# Designing a minibinder for a Salmonella Zona occludens toxin domain

This site poses two chemical problems at once. A strand of the target offers backbone groups that need hydrogen-bond partners, while neighboring helices present greasy side chains interspersed with charges. A binder has to accommodate both within one small fold.

The target is a Zona occludens toxin N-terminal domain-containing protein from Salmonella, and the sequence may cover just one domain.

Target sequence: MAITGYIGIPGSGKSYECVSNVLLPAVQAGRRVITNIIGVVPDVIYDYCVDTLNLDRDSLGVVVVVDSNTMKQRDFFPYKDSKDNTIIDTFCKPGDLILADEVWRLWQKDKDICAEHRSFLLNIVISRMLQPEPVVILCI

Starting minibinder, 65 residues: LVIDLYFFSNDKNIEKYAKKESKYFLSLFSDALKELGLKIVKVEKKFYELKNGRYAIKIRYIYEA

Predicted complex (target, then binder):
């Protein structure tokens, strides 16, 4: 029941820890996972779950790899518009697990965050107060 | 509301680095926390020694209205 961040200097193993502690369990649970983590290859994840963990391929979630520029789009995340309407005609859907690496490219220090992304961040906080849904944000 | 930050390093003296990086991460939510009137009421820290000479610190920020 937490907003979770994995942070580390390059070579510290932060992405490995996020993949093993967050991504793999989510795929095993049948969740749709959207990520820009460099080095994640969906078929490698699926083969590991099937061949090493002896899981049924049909029970696995889906891993969607995107680049960081795709995450910058105003309609990448669900949000509420200026009239408080919930907008889910977005790349990510409600219930998706989002593993965002290099968030400093997306939300730079001392720059305004667009309204749609600010709404998503607010909704994460509200969601964690009302219903637990894991959100993992990686820095550097 | 709970925010958990896990910091990873090859250097076991990681607390100063963790404090600096946590300010950035928390800043992503600063507008939301202010709008909802949430304030930090407790900060918990735990150190971990990992395999292969790696270290981690978990910092847990607990917020209440």
């Amino acid at each position: 029941m937490a907003i979770t961040g994995y942070i580390g200097i390059p070579g510290s193993g932060k992405s490995y820890e996020c993949v093993s502690n967050v991504l793999l369990p989510a795929v095993q649970a049948g969740r749709r996972v959207i990520t820009n983590i460099i080095g994640v290859v969906p078929d490698v994840i699926y083969d590991y779950c099937v061949d090493t963990l002896n899981l049924d391929r049909d029970s696995l979630g889906v891993v969607v790899v995107v680049d960081s520029n795709t995450m910058k789009q105003r309609d990448f995340f669900p949000y509420k518009d200026s009239k408080d309407n919930t907008i889910i005609d977005t790349f990510c859907k409600p219930g998706d697990l989002i593993l965002a690496d290099e968030v400093w490219r997306l939300w730079q220090k001392d720059k305004d965050i667009c309204a749609e992304h600010r709404s998503f961040l607010l909704n994460i906080v509200i969601s964690r107060m009302l219903q637990p849904e894991p959100v993992v944000i990686l820095c550097i | 509301l709970v925010i958990d930050l896990y910091f990873f390093s090859n250097d076991k003296n990681i607390e100063k680095y963790a404090k600096k990086e946590s300010k950035y991460f928390l800043s992503l939510f600063s507008d939301a926390l202010k709008e909802l009137g949430l304030k930090i009421v407790k900060v918990e820290k735990k150190f971990y020694e990992l395999k292969n000479g790696r270290y981690a610190i978990k910092i847990r920020y607990i917020y209440e209205a």

All structures here come from modelling, and every effect on binding is a prediction from scoring those models, not a measurement.

Initially, the binder's first strand pairs with the target strand spanning I3 to I7, and its helix lies against target residues including W104, W107, L122 and V125. Mutations always refer to the binder. Each variant is built from, and compared with, the working design, meaning the best one so far.

## The paired strand and its neighbors

Problem: What happens with F8Y in the first strand and F25M in the helix?

Solution: Predicted binding is about the same, and neither mutation is kept. Binder Y8 retains the phenylalanine's contacts with target Y6, K14 and E17 and adds a backbone hydrogen bond to target I9. The flexible M25 trades target I3, G5, I137 and C139 for I7, L138 and I140. Both substitutions may be tolerated, or their effects may cancel.

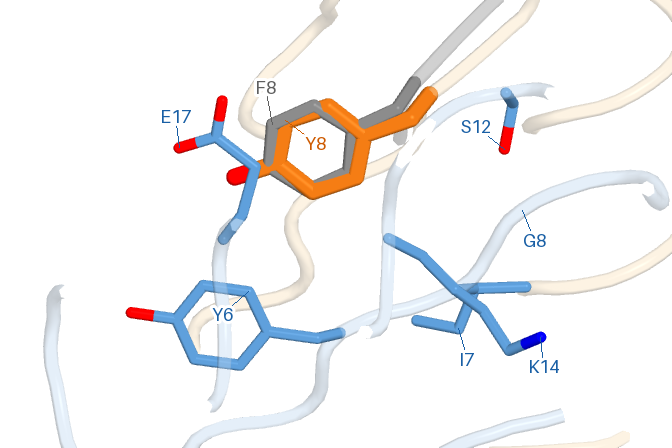
F8Y near target Y6, K14 and E17, with the old side chain gray, the new one orange and target residues blue. Only one of the repeated predictions is pictured each time, with dashes for its possible hydrogen bonds; only those that persist from model to model count as bonds in the text.

Problem: How does the design respond to E35K and L36F in the helix?

Solution: The score is essentially level, so the working design stays. Binder position 35 only grazes target L122 with either charge. The larger F36 still meets target L122 and I126 but exchanges V125 for M129, so its extra bulk shifts the contact without evident benefit.

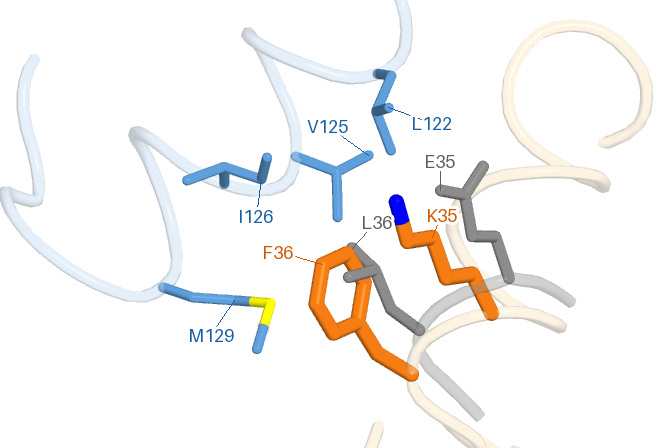
E35K and L36F beside target L122, V125, I126 and M129.

Problem: Does Y48F, in the second strand, change anything?

Solution: Predicted affinity holds steady, and the mutation is left out. Neither ring has a lasting contact with the target, which probably explains why removing the hydroxyl matters little.

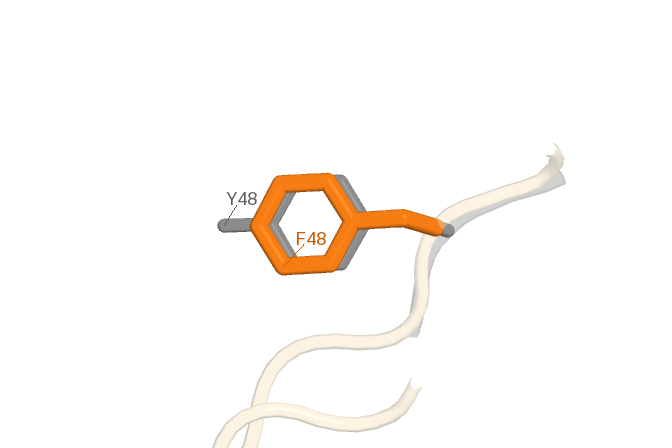
Y48F, with no target residue near enough to draw.

Problem: What follows from V2I in the first strand together with Y24R in the helix?

Solution: This variant is predicted to bind more tightly and becomes the working design. Binder I2, like valine, touches target A2 and forms a backbone hydrogen bond with target I3. Binder R24 stays against target W104 but loses the tyrosine's hydrogen bond to the target W107 backbone, while binder L28 gains contact with W104. Arginine can lie favorably against a tryptophan ring, though either mutation could supply the gain.

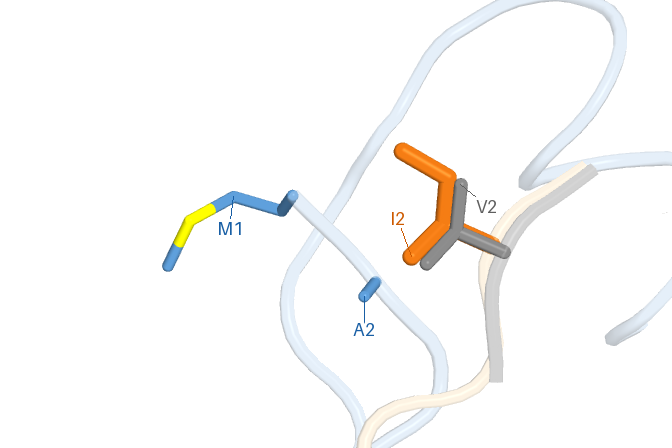
V2I next to target M1 and A2.

Problem: How do L1F and Y6L in the first strand fare alongside F25Q in the helix?

Solution: Predicted binding is far weaker, and the variant is dropped. Beforehand, binder L1 meets target V125 and R128, binder Y6 covers target T4 and Y6, and binder F25 touches target I3, G5, I7, I137 and C139. Afterward, the model cannot place the binder reliably. Polar glutamine in that greasy patch is a plausible cause, but the three effects cannot be separated.

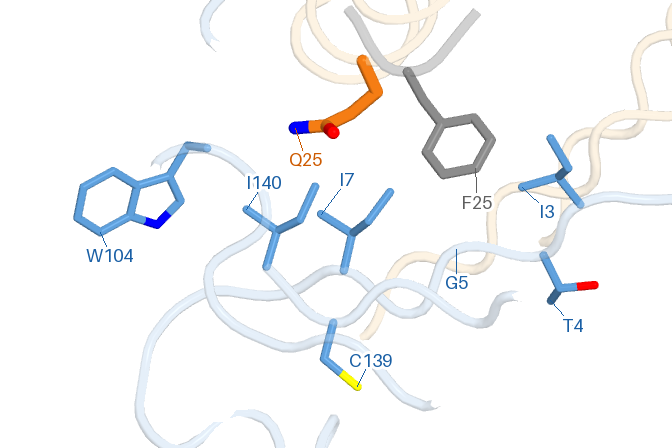
F25Q among target I3, G5, I7 and C139.

Problem: What do I3F and D4S in the first strand, plus R24Q in the helix, produce?

Solution: The result is inferior by the score and is set aside. Binder F3 still meets target I3, although binder F25 no longer does. Binder S4 preserves the backbone bonds to target I3 and G5 but loses touch with target A2, and Q24 remains against target W104 without a positive charge. Crowding by the new ring or loss of that charge might contribute.

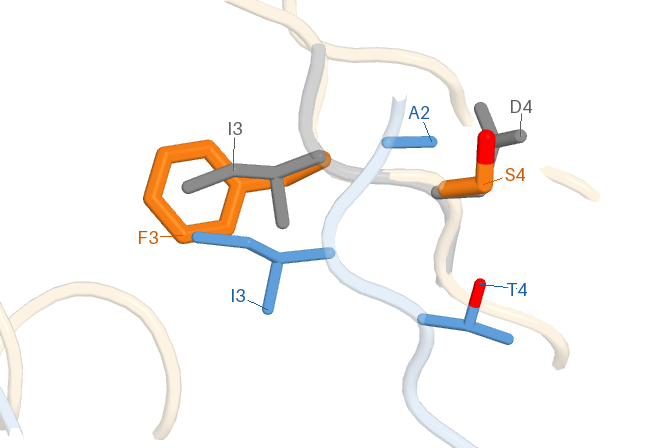
I3F and D4S opposite target A2, I3 and T4.

## The helix end and the strand's side chains

Problem: What is the effect of L36A alone, near the end of the helix?

Solution: Predicted affinity increases, and A36 joins the working design. Leucine rests against target L122, V125 and I126, whereas alanine only brushes the last two. Contacts between binder D4 and target A2, and between binder L38 and target M129, also disappear. These losses do not explain the gain. Alanine favors helices and may let this one settle better, but that is an inference.

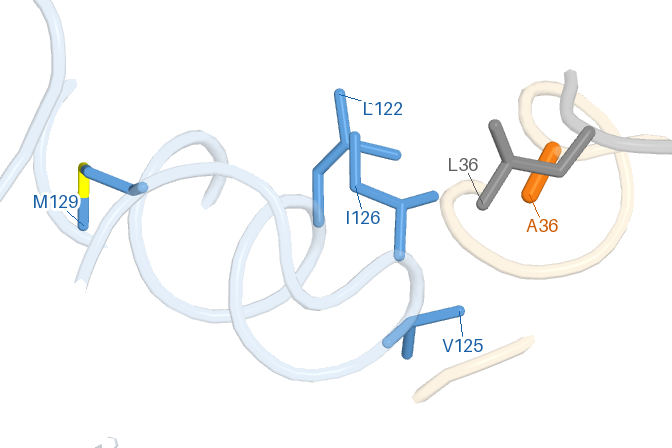
L36A facing target L122, V125, I126 and M129.

Problem: Where do L5Q and F7Y, both in the first strand, lead?

Solution: The variant is predicted to bind more weakly, so it is discarded. Binder L5 lies against target I7, while Q5 hardly reaches target G5 and I7. Binder Y7 keeps the phenylalanine's contact with target I7. Elsewhere, binder F25 loses target I3 and binder L28 loses target W107. Both mutations add polarity beside a hydrophobic residue, which may loosen the fit.

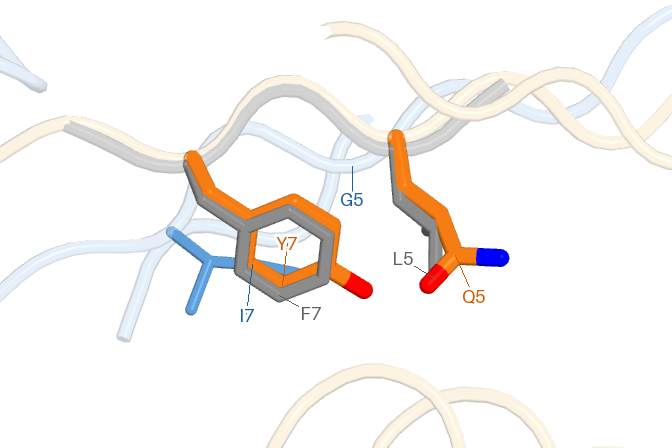
L5Q and F7Y near target G5 and I7.

Problem: What comes of I3S in the first strand with E35R in the helix?

Solution: Predicted affinity decreases sharply, and neither is carried forward. Binder I3 nestles against target I3, a contact that the small, polar serine nearly abandons. Binder R35 touches target L122 just as glutamate does. The lost hydrophobic contact is the likelier cause, although it is not tested alone.

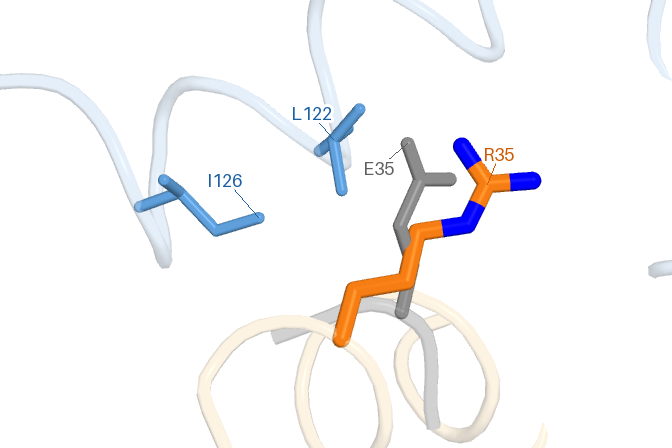
E35R beside target L122 and I126.

Problem: How does Y6V in the first strand combine with L50M in the second?

Solution: Predicted binding is weaker, and the working design stands. Binder V6 keeps the backbone bonds to target G5 and I7 but loses the tyrosine's side-chain contacts with target T4 and Y6. Binder M50 reaches target E17 more fully than leucine does. Valine suits a strand, yet it seems too short to replace the ring.

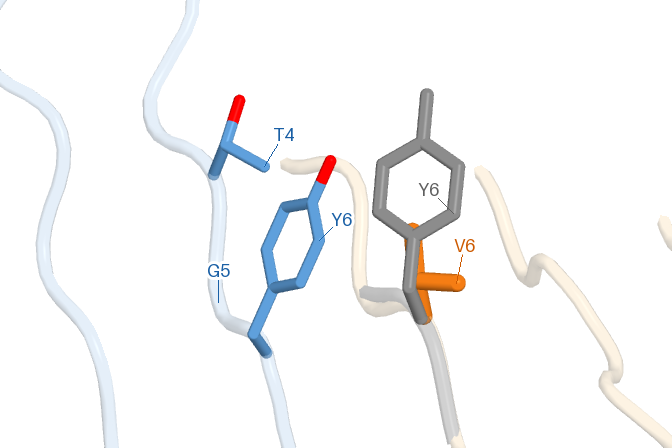
Y6V across from target T4, G5 and Y6.

## The sheet and its adjoining loop

Problem: What does K51G, in the second strand, do?

Solution: The score shows no real change, and lysine stays. Neither residue makes a persistent target contact, so the lost charge and added flexibility appear to matter little to this interface.

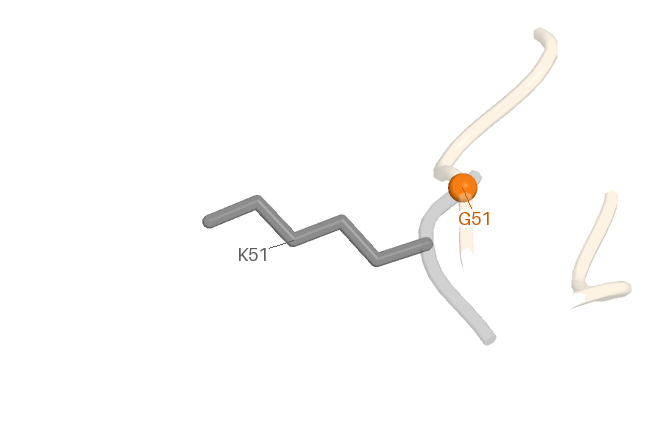
K51G, with no target residue within drawing range.

Problem: What results from Y6L in the first strand, N10D in the following loop and R54F in the third strand?

Solution: This variant is far inferior by the score and is not retained. Binder L6 keeps its backbone bonds and touches target Y6, but loses target T4. Binder D10 gives up a hydrogen bond to the target G11 backbone and only skims target I9. Binder F54 meets target G11 and S12 but cannot form arginine's salt bridge with target E17. Binder Y17 also loses packing against target G8 and I9. The vanished polar bonds and the missing ring could all contribute.

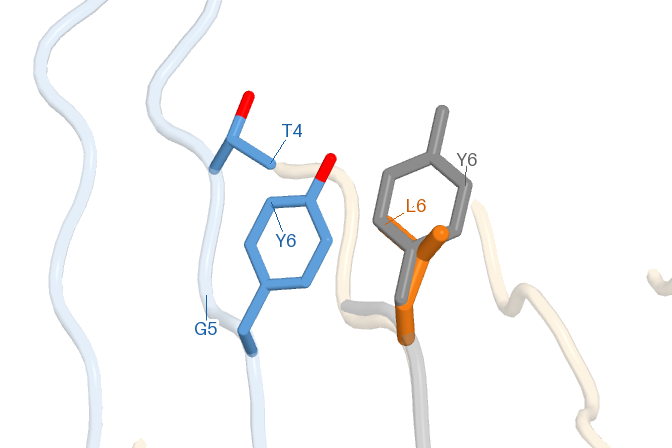
Y6L alongside target T4, G5 and Y6.

Problem: How does the interface take F8L in the first strand and F29N in the helix?

Solution: Predicted binding becomes much weaker, so both phenylalanines stay. Binder L8 retains target Y6, K14 and E17 but loses S12. Binder F29 touches target I3, L121 and V125, whereas N29 meets L121 and W107. Binder F25 also shifts from target I3, G5 and I7 to W107. A polar amide among these greasy residues may dislodge the helix, though F8L could share responsibility.

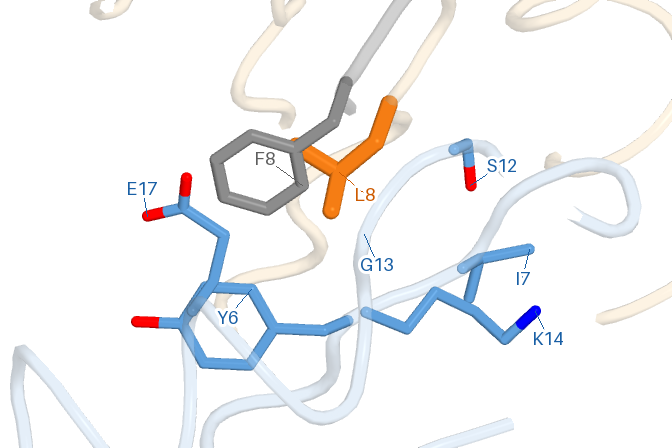
F8L near target Y6, S12, K14 and E17.

## The helix face and the strands beside it

Problem: What difference does the helix mutation E35V make?

Solution: Predicted affinity is practically unchanged, and glutamate remains. Both side chains touch target L122, so this contact appears not to require a charge. The result fits the earlier suspicion of I3S, although it does not clear E35R.

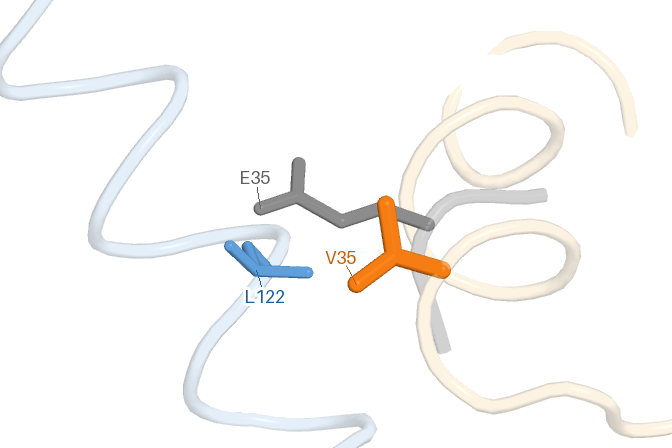
E35V next to target L122.

Problem: What happens when E15D and R24Y in the helix accompany I59T in the third strand?

Solution: Predicted affinity decreases, and the variant is passed over. The restored binder Y24 touches target W104, as arginine does, adds K109 and I140, and hydrogen-bonds to the target W107 backbone. Binder positions 15 and 59 stay clear of the target before and after. Binder residues 7 to 9 gain contacts around target G8 and I9, but binder L5 and F25 lose target I7. That loss may outweigh the gains, or D15 and T59 may unsettle the binder's fold.

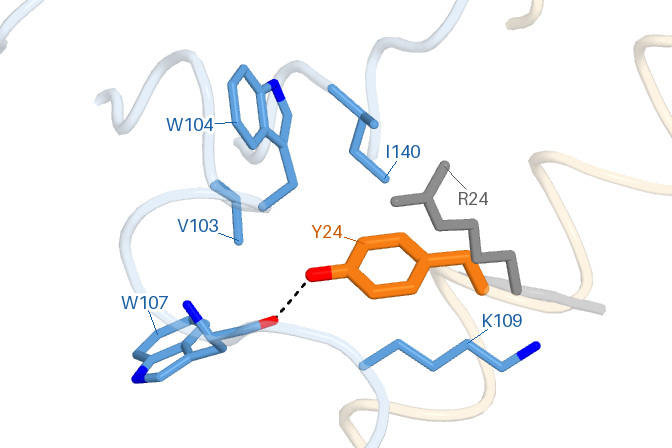
R24Y among target W104, W107, K109 and I140.

Problem: How do D4G in the first strand and R24E in the helix perform together?

Solution: The pair is inferior by the score and is not adopted. Binder G4 keeps the backbone bonds to target I3 and G5, and E24 still touches target W104, so the contacts offer no explanation. Glycine may loosen the strand, and a negative charge may suit the electron-rich tryptophan ring less well.

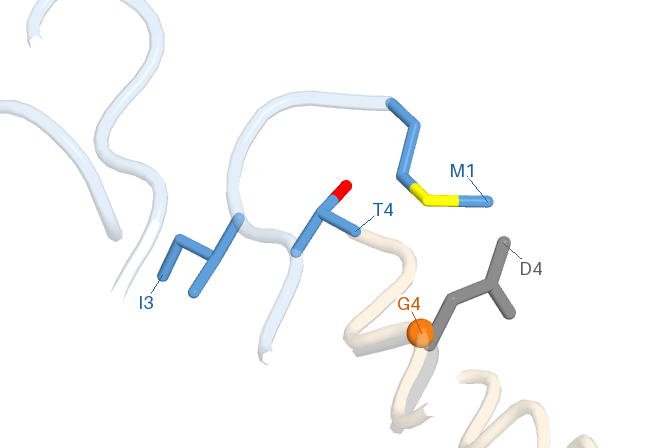
D4G opposite target M1, I3 and T4.

Problem: What is the outcome of F7I in the first strand, A56M in the third and A65Q at the C-terminus?

Solution: This variant is superior by the score, and all three mutations enter the working design. Binder I7 takes over the phenylalanine's contact with target I7, while positions 56 and 65 have no stable target contact in either form. A salt bridge appears between binder D31 and target R118. Branched isoleucine suits a strand and M56 might improve internal packing, but no single mutation can be credited.

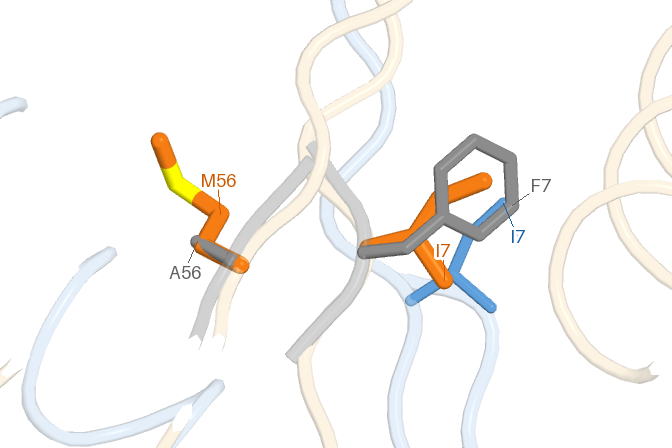
F7I and A56M, shown with target I7.

Problem: What do the helix mutations Y17D and E21K bring?

Solution: Predicted binding is stronger, and both are kept. Binder Y17 touches target I7, G8 and I9 and hydrogen-bonds to the I9 backbone, whereas D17 has no lasting target contact. Binder K21 meets target I7, as glutamate does. Binder F25 and F29 both gain target I137, while F25 loses target L138 and binder N10 loses its bond to target G11. The helix may seat better, perhaps steadied by attraction between D17 and K21 one turn apart, but the two mutations are not tested separately.

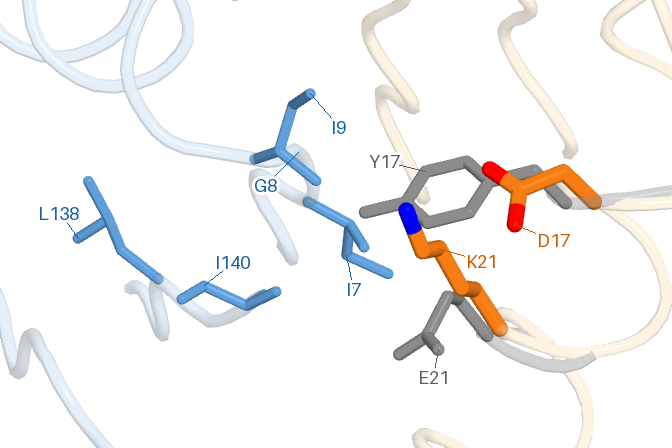
Y17D and E21K near target I7, G8, I9 and I140.

## What this target wants from a binder

The best design overall carries V2I, F7I, Y17D, E21K, Y24R, L36A, A56M and A65Q. It is far superior to the start by the score, and its interface is modelled with confidence.

Final sequence: LIIDLYIFSNDKNIEKDAKKKSKRFLSLFSDALKEAGLKIVKVEKKFYELKNGRYMIKIRYIYEQ

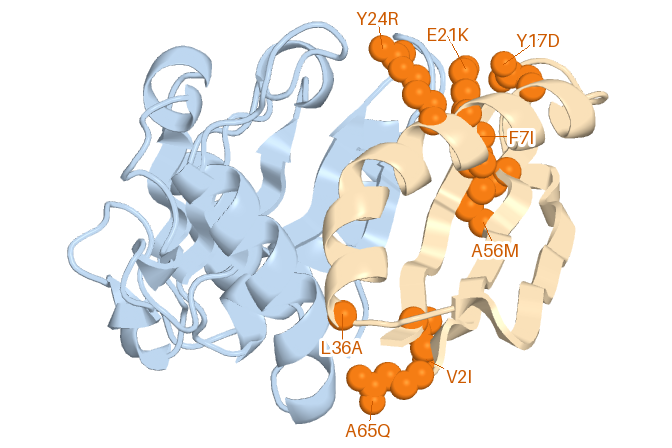
The whole final complex, with the target pale blue, the binder pale orange and side chains that differ from the start as orange spheres.

The predictions favor a first strand whose backbone pairs with target I3, G5 and I7 through binder positions 2, 4, 6 and 8. They favor aliphatic side chains at binder positions 3, 5 and 7, facing target I3 and I7, and aromatic rings at 6 and 8, around target Y6.

On the helix, they favor large hydrophobic residues at binder positions 25 and 29, covering target I7, I3, L121 and I137, with binder L28 against target W107. The preferred design also places binder R24 against target W104, pairs binder D31 with target R118 and combines binder D17 with K21. Alanine is favored at binder position 36, while positions 35, 48 and 51 tolerate the single substitutions tried.

The predictions argue against polar residues at binder positions 3, 5, 25 and 29, against losing the ring at 6, and for caution in replacing R24. These warnings all come from combined mutations, so they are less certain than the isolated L36A result, which shows that fewer contacts can still give tighter predicted binding.